# Designing an antibody Fv against a TonB family protein

How can an antibody grip a surface where hydrophobic patches lie among opposite charges? This site, on an energy transducer TonB family protein from Cystobacterineae, spans helix, strand and loop, mixing valine and methionine with acidic and basic side chains.

Target: MWIPTLVLCVLSATAEVPVTPPVPLEAPPPVLPAHVPPPEIPATVLLRVTIDTAGEVSHVEVRQTAGVHFDRAAMAAAVKWRFQPARRGDVPIEVRVDVPVTFVPPVHGHHLETVEASGHGP

Starting Fv: VH: QVQLKESGPGILQPSQTLSLTCSFSGFSLAKNKVGASWIRQPSGKGLEWLAHIYFKDKKFYNPSLKSRLKISKDTSNNQVFLKITSVDTADTATYYCVQGLEDYWGQGTSVTVSS VL: DIVLTQSPGSLAVSLGQRATISCRASESFGDDDNIPLHWYQQKPGQPPKLLIYRVSDPDSGIPDRFSGSGSRTDFTLTINPVEADDVATYYCQQNDGTSQTFGAGTKLEIK

Computed backbone of the complex, before any changes:
């Protein structure tokens, strides 16, 4: 009886405090420079974004490149993003999240008029 | 138009501290959340990375020089700094700053450590 | 620390011919699909200029005659055809965001 009760207490004592993910507050989309040709097929940059305890982006690295222009545009946008920080319980924590940023081809012909980003990670 | 301009003492004596400033124009470090690197090149020789500072003040140094290097920034004045203590003639080089996102380089500043 | 060994230290190439510059790393770095190995061109009296981003992606405005290739520890910059404007020193660079290493450089001359 003591051992089963101790297992239940150990499970309660070892229950991990839930981690809540960061919540985007402001995420302006990436902007390609005017001289950069639009992609012919969707181009995805995979960023690893470090979000600090204040919900600010402290570091951005490229995990999967889509080429220099898309990578630079994605990183330049990501450093300006803001979040509610991730939390363990009530305590803000620093996290790293992988964020895909996708640039899509133009809808009305052969020129990209609008850049679309899927910049918010899970 | 983005421009980086390095400035320094030109000439100094061995054992002194070299202080370098990189000034940005046409680009705001604070607005864009961008840091910078320092890289040097002795005359007729190759490139040597010295240090990098990220906008959130995370700093990295060339391990062989780390004990003598201090990088810092003043984003309100759009400047990045490097100090090198205890200089000797091996520190004679052109010093470049490099913008941390789009690979803009300054024109460099020449530094001579005379014996 | 990653050491980058460039070869040759210098080469002379006739106009219109192919130039090949090698950069060998002391160990592999980055991910197989995402290697932070870059190529720079430096003309006399000028700062270096980015040519090739992450092994094979030319920077904006770089002519098609510049190309990069390689994997693991062996990387190559190819200039084909060589033109008079290509007289410069070429550097490979590793930049993983926490440190940067340059090769010693390769001087290209027209013979």
């Amino acid at each position: 009886m003591w051992i089963p009760t101790l297992v239940l207490c150990v499970l309660s004592a070892t229950a991990e405090v839930p981690v809540t993910p960061p919540v985007p507050l402001e995420a302006p989309p990436p902007v390609l420079p005017a001289h950069v040709p639009p992609p012919e097929i969707p181009a995805t940059v995979l960023l690893r974004v470090t979000i600090d305890t204040a919900g600010e982006v402290s570091h951005v690295e490229v995990r999967q490149t889509a080429g220099v222009h898309f990578d630079r545009a994605a990183m330049a946008a990501a450093v300006k993003w803001r979040f509610q920080p991730a939390r363990r319980g009530d305590v803000p924590i620093e996290v790293r999240v992988d964020v895909p940023v996708t640039f899509v081809p133009p809808v009305h012909g052969h020129h990209l008029e609008t850049v679309e980003a899927s910049g918010h990670g899970p | 138009q983005v421009q980086l301009k390095e400035s320094g003492p030109g000439i100094l004596q061995p054992s002194q501290t070299l202080s370098l400033t990189c000034s940005f124009s046409g680009f705001s470090l604070a607005k864009n959340k961008v840091g910078a690197s320092w890289i040097r090149q002795p005359s007729g020789k190759g490139l040597e990375w010295l240090a990098h500072i990220y906008f959130k003040d995370k700093k990295f140094y060339n391990p062989s020089l780390k004990s003598r290097l201090k990088i810092s920034k003043d984003t309100s004045n759009n400047q990045v700094f490097l100090k090198i203590t205890s200089v000797d003639t091996a520190d004679t080089a052109t010093y470049y700053c490099v913008q941390g996102l789009e690979d803009y380089w300054g024109q460099g500043t020449s530094v001579t450590v005379s014996s | 620390d990653i050491v980058l060994t460039q070869s040759p230290g210098s080469l002379a190439v006739s106009l219109g011919q192919r130039a090949t510059i090698s950069c060998r790393a002391s160990e592999s770095f980055g991910d197989d699909d995402n290697i932070p190995l870059h190529w720079y061109q430096q003309k006399p009296g000028q700062p270096p200029k980015l040519l090739i981003y992450r092994v094979s992606d030319p920077d904006s405005g770089i002519p098609d005659r510049f190309s990069g290739s390689g994997s693991r520890t062996d990387f190559t910059l190819t200039i084909n055809p060589v033109e008079a404007d290509d007289v410069a020193t070429y550097y490979c660079q590793q930049n993983d965001g926490t440190s940067q290493t340059f090769g010693a450089g390769t001087k290209l001359e027209i013979k």

All structures and outcomes here come from computational predictions of the interface, not from measurement. H: and L: mark the antibody's heavy and light chains, each numbered sequentially; unprefixed residues belong to the target. Each candidate modifies, and is compared with, the working design, the best so far.

## Candidate 1

H:Asn32, in CDR-H1, grazes Val79 and Lys80. Is H:Asn32 to Gln predicted to improve binding, or is it a liability?

Result: Neither; it is predicted to be neutral and is not kept. The longer amide remains just as peripheral.

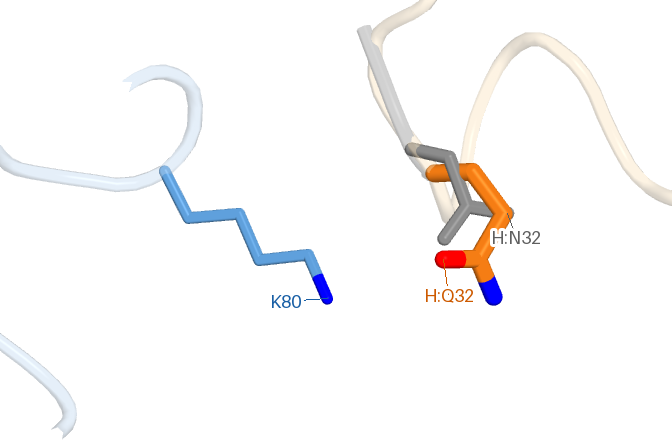
H:Asn32 to Gln near Lys80, with the old side chain gray, the new one orange and the target blue. These views use one predicted model apiece and draw its polar contacts as dashes; the description keeps to bonds found in a majority of the models.

## Candidate 2

H:Leu101, in CDR-H3, rests against helical Met75 and Ala76. Suppose H:Leu101 to Trp were present. Would predicted binding be poorer?

Result: Yes, far poorer, so leucine stays. No reliable pose emerges, perhaps because the indole is too bulky for this patch.

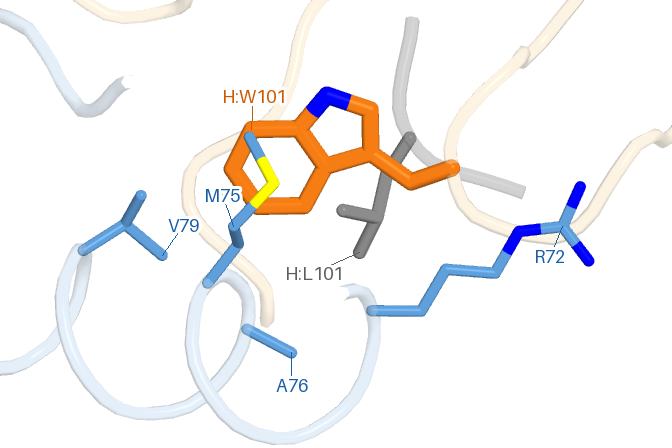
H:Leu101 to Trp with Arg72, Met75, Ala76 and Val79.

## Candidate 3

H:Tyr54 in CDR-H2 contacts His59. Framework residue L:Tyr53 covers Gly67, Val68 and Asp71, hydrogen-bonding to the last, while L:Arg54 in CDR-L2 meets Val62 and Thr65. Are H:Tyr54 to Arg, L:Tyr53 to Val and L:Arg54 to Gly together a predicted improvement or a regression?

Result: A large regression, and all are dropped. The complex cannot be modelled confidently. Lost packing is a plausible cause, but no single substitution can be blamed.

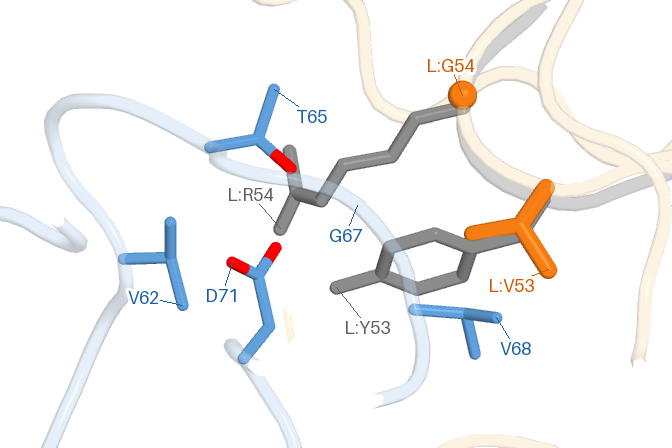
L:Tyr53 to Val and L:Arg54 to Gly, overlaid on the earlier pose near Val62, Thr65 and Asp71.

## Candidate 4

L:Asp57, in CDR-L2, lies against Gly67 and hydrogen-bonds to the Val68 backbone. Is L:Asp57 to Thr likely to strengthen predicted binding?

Result: No, it probably weakens it greatly, and aspartate remains. The pose becomes uncertain. Branched, uncharged threonine may be unable to replace a carboxylate as the backbone's hydrogen-bond partner.

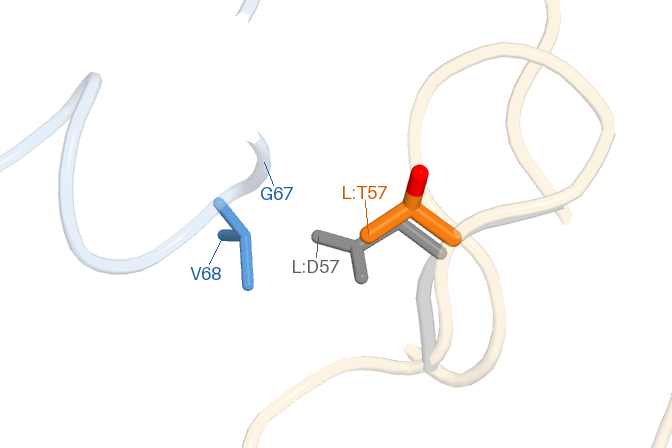
L:Asp57 to Thr, overlaid on the earlier pose beside Gly67 and Val68.

## Candidate 5

H:Phe60, in CDR-H2, has no consistent contact with the target. Is H:Phe60 to His expected to help binding or hinder it?

Result: It is predicted to help, and joins the working design. Histidine makes no lasting contact either, so the contacts leave this gain unexplained.

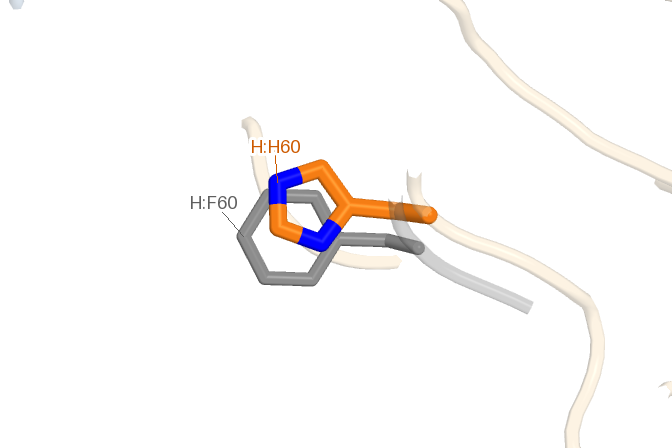
H:Phe60 to His, with no target residue close enough to draw.

## Candidate 6

L:Asp33 in CDR-L1 brushes Gln64 and Thr65, L:Tyr53 bonds to Asp71, and L:Pro58 in CDR-L2 skims Val68. Suppose L:Asp33 to Gln, L:Tyr53 to Arg and L:Pro58 to Tyr were present. Would modelled binding suffer?

Result: Yes, severely, and none is kept. No dependable pose is found. Losing the tyrosine's contacts or the proline's rigidity could be responsible.

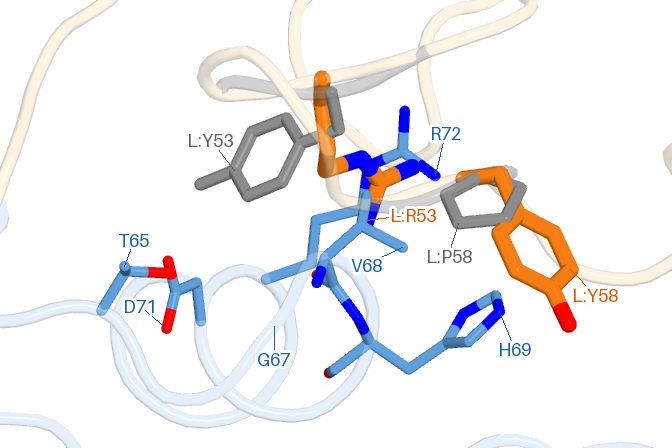
L:Tyr53 to Arg and L:Pro58 to Tyr, overlaid on the earlier pose near Val68, Asp71 and Arg72.

## Candidate 7

H:Glu102, in CDR-H3, only just reaches Arg72 in the working design. For predicted binding, is H:Glu102 to Tyr a step forward or back?

Result: A step forward, and it is carried on. Tyrosine packs against Arg72. An aromatic face can suit arginine's flat guanidinium, perhaps better here than a poorly placed negative charge.

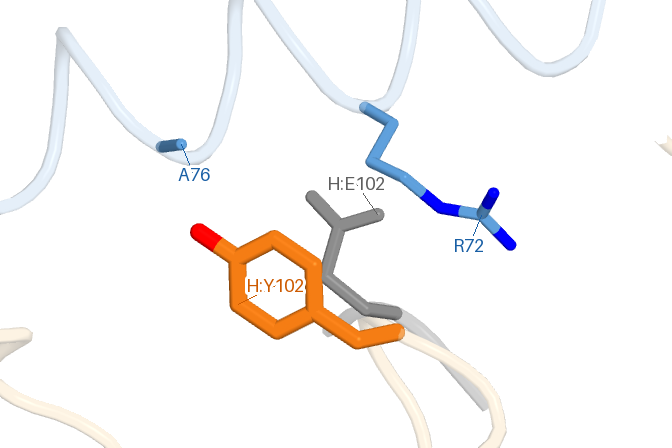
H:Glu102 to Tyr with Arg72 and Ala76.

## Candidate 8

H:Gly100, in CDR-H3, makes no regular contact with the target. Is H:Gly100 to Gln likely to strengthen predicted binding?

Result: No, it is probably neutral, and the working design stands. The added side chain finds no steady partner on the target.

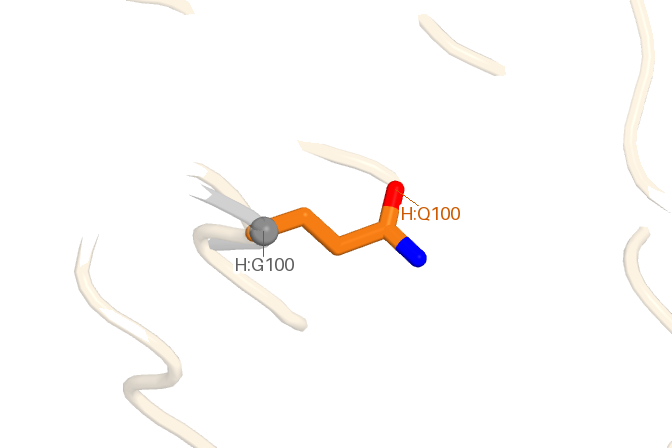
H:Gly100 to Gln, with no target residue within drawing range.

## Candidate 9

H:Tyr54 touches His59. Also in CDR-H2, H:Lys56 lies along Glu56 and Ser58, forming a salt bridge with Glu56; H:Gly100 remains unengaged. Do H:Tyr54 to Trp, H:Lys56 to Arg and H:Gly100 to Gln improve predicted binding, or are they a liability?

Result: They improve it, and all three enter the working design. Tryptophan spans His59 and Val60. Arginine keeps the packing but pairs with Asp52, while H:Lys33 takes up Glu56. Glutamine still has no steady contact and was neutral alone. Broader packing and added charge pairing probably help, though their shares cannot be separated.

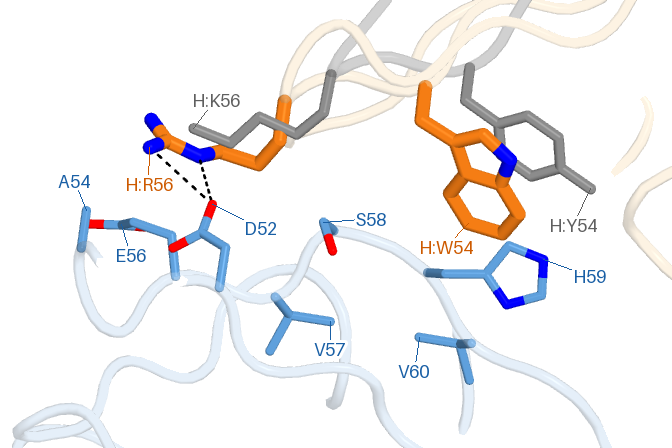
H:Lys56 to Arg and H:Tyr54 to Trp with Asp52, Glu56, His59 and Val60.

## Candidate 10

L:Asp59, in CDR-L2, forms a salt bridge with Arg72. Suppose L:Asp59 to Glu were present. Would the Fv be a poorer binder in the predictions?

Result: No, about as good as before; aspartate stays. Glutamate preserves the bridge, suggesting that either length can deliver the charge.

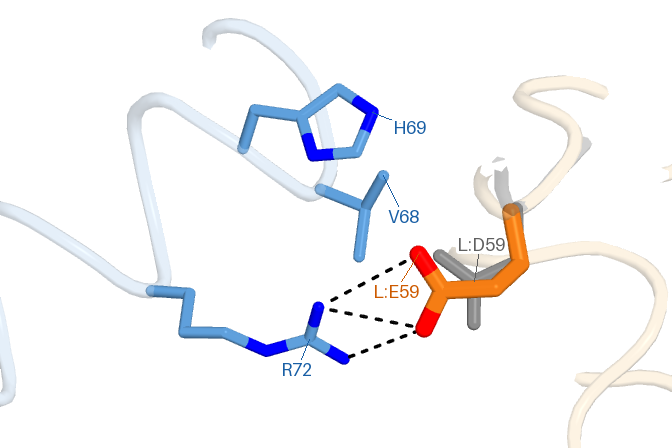
L:Asp59 to Glu with Val68, His69 and Arg72.

## Candidate 11

H:Arg56 pairs with Asp52 and packs along Glu56 and Ser58. Is H:Arg56 to Leu a predicted improvement or a regression?

Result: A large regression, so arginine is retained. Leucine keeps the packing but loses the salt bridge, which suggests that this acidic loop needs a positive partner.

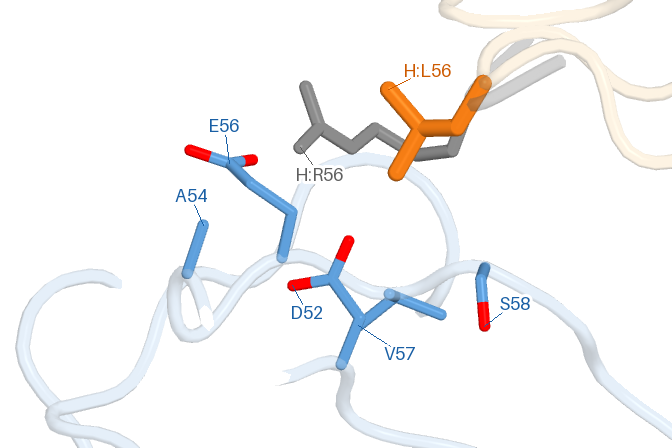
H:Arg56 to Leu with Asp52, Glu56 and Ser58.

## Candidate 12

H:Lys31 in CDR-H1 grazes Lys80, H:Tyr102 now only brushes Arg72 and Ala76, and L:Tyr53 still contacts Gly67, Val68 and Asp71. Are H:Lys31 to Tyr, H:Tyr102 to Ala and L:Tyr53 to Leu likely to strengthen predicted binding?

Result: No, they probably weaken it sharply, and are discarded. The model gives no trustworthy pose. L:Tyr53 is a suspect, since leucine cannot hydrogen-bond to Asp71, but the other substitutions may contribute.

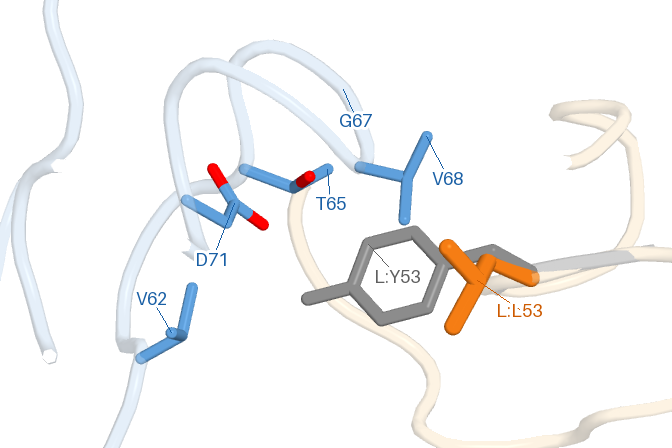
L:Tyr53 to Leu, overlaid on the earlier pose near Gly67, Val68 and Asp71.

## Candidate 13

H:Trp54 covers His59 and Val60, and H:Arg56 pairs with Asp52. L:Asn34, in CDR-L1, packs against Arg63 and hydrogen-bonds to the backbone of Val62 and Arg63. Are H:Trp54 to Met, H:Arg56 to His and L:Asn34 to Val a predicted asset or a liability?

Result: A serious liability, and none is adopted. Methionine misses Val60, histidine trades the salt bridge for a bond to the Val57 backbone, and valine keeps only the Arg63 packing. Elsewhere, L:Ser60 loses its hydrogen bond to His69, and like charges meet: H:Lys33 nears Arg82, and L:Asp31 nears Glu61. The damage may well be cumulative.

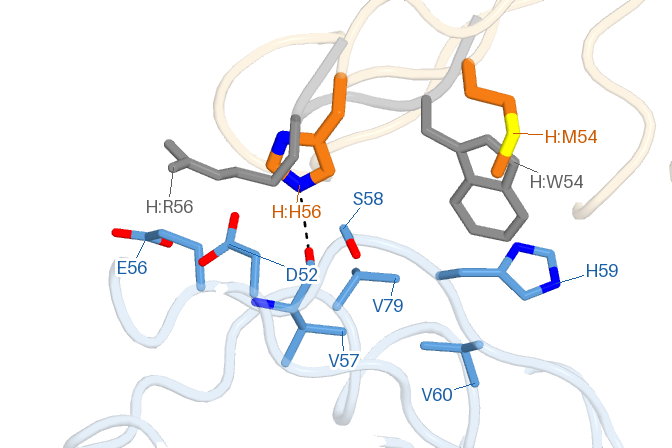
H:Arg56 to His and H:Trp54 to Met with Asp52, Val57, His59 and Val60.

## Candidate 14

L:Ser60, in CDR-L2, hydrogen-bonds to His69. Suppose L:Ser60 to Asn were present. Would computed binding be poorer?

Result: No, about the same, and serine stays. Asparagine packs against His35 and His69, which may offset the lost hydrogen bond.

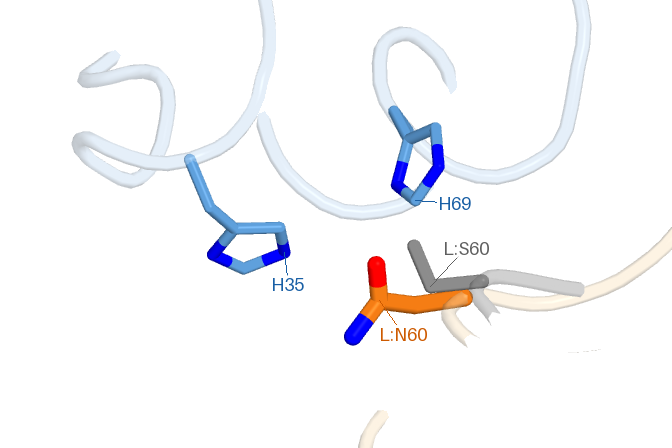
L:Ser60 to Asn with His35 and His69.

## Candidate 15

H:Leu101 now packs against Arg72, Met75 and Ala76, and makes a backbone hydrogen bond with Arg72. Is H:Leu101 to Phe an improvement or a regression in predicted binding?

Result: A large regression, so leucine remains. Phenylalanine keeps the hydrogen bond and the Met75 and Ala76 contacts, and reaches Val79, but stops packing against Arg72. Taken with the tryptophan result, this suggests that large aromatic rings fit here poorly.

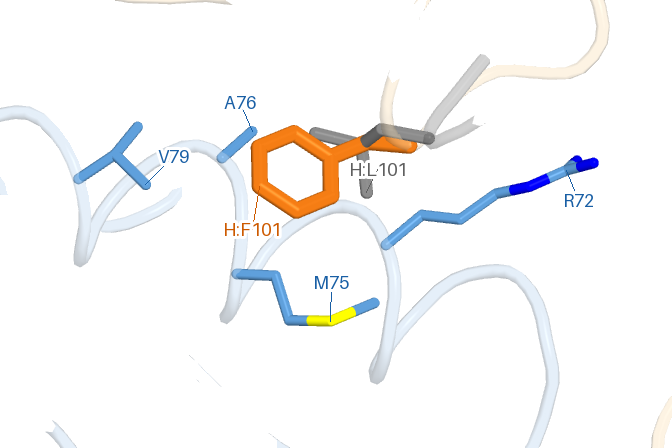
H:Leu101 to Phe with Arg72, Met75, Ala76 and Val79.

## Candidate 16

L:Tyr53 lies over Gly67, Val68 and Asp71, hydrogen-bonding to Asp71. Is L:Tyr53 to Phe likely to strengthen predicted binding?

Result: No, it probably weakens it greatly, and tyrosine stays. Removing just the hydroxyl leaves no credible pose. Its bond to Asp71 therefore appears crucial, consistent with the poor showing of every candidate that replaces this tyrosine.

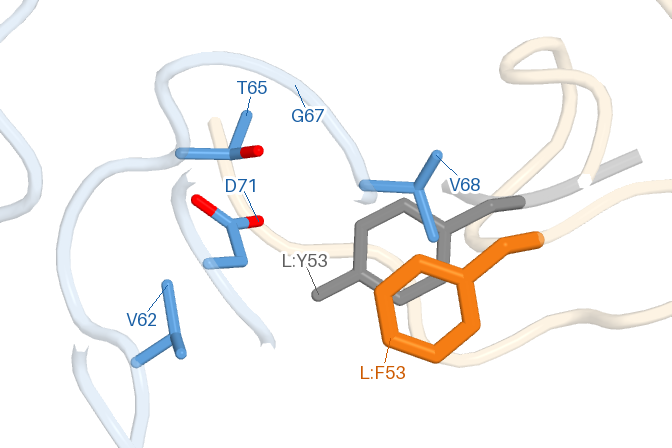
L:Tyr53 to Phe, overlaid on the earlier pose near Gly67, Val68 and Asp71.

## What this target wants

The best design is candidate 9, which carries H:Tyr54 to Trp, H:Lys56 to Arg, H:Phe60 to His, H:Gly100 to Gln and H:Glu102 to Tyr. It is predicted to bind far better than the start, with a confidently modelled interface.

Final Fv: VH: QVQLKESGPGILQPSQTLSLTCSFSGFSLAKNKVGASWIRQPSGKGLEWLAHIWFRDKKHYNPSLKSRLKISKDTSNNQVFLKITSVDTADTATYYCVQQLYDYWGQGTSVTVSS VL: DIVLTQSPGSLAVSLGQRATISCRASESFGDDDNIPLHWYQQKPGQPPKLLIYRVSDPDSGIPDRFSGSGSRTDFTLTINPVEADDVATYYCQQNDGTSQTFGAGTKLEIK

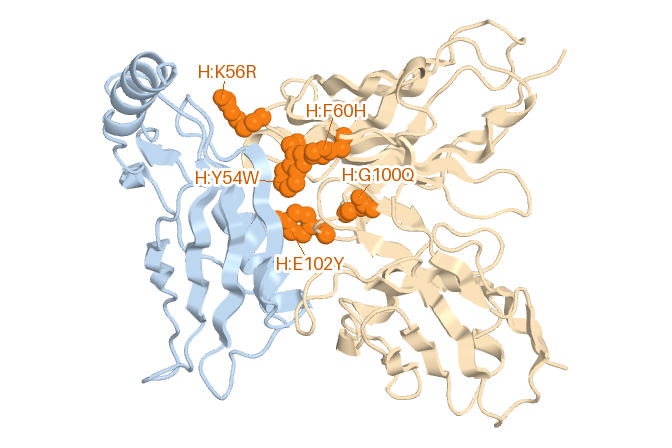
The final complex, with the target pale blue, the binder pale orange and side chains that differ from the start as orange spheres.

Along the target's helix, the predictions favor tyrosine at L:53 to bond with Asp71, aspartate at L:57 for the Val68 backbone, and leucine at H:101 against Met75 and Ala76. Arg72 accepts either acidic side chain at L:59, and tyrosine is preferred to glutamate at H:102.

At the acidic loop, they favor positive charge, with H:Arg56 facing Asp52 and H:Lys33 facing Glu56. Along the strands, H:Trp54 covers His59 and Val60, L:Asn34 bonds to the backbone, and L:Arg54 packs against Val62 while pairing with helical Asp71, although none of these three is tested alone. Histidine at H:60 is favored for reasons the contacts do not reveal, while H:32, H:100 and L:60 tolerate the substitutions tried.

The predictions argue against removing the L:Tyr53 hydroxyl, trading L:Asp57 for threonine, giving up the charge at H:56, or putting a bulky aromatic ring at H:101.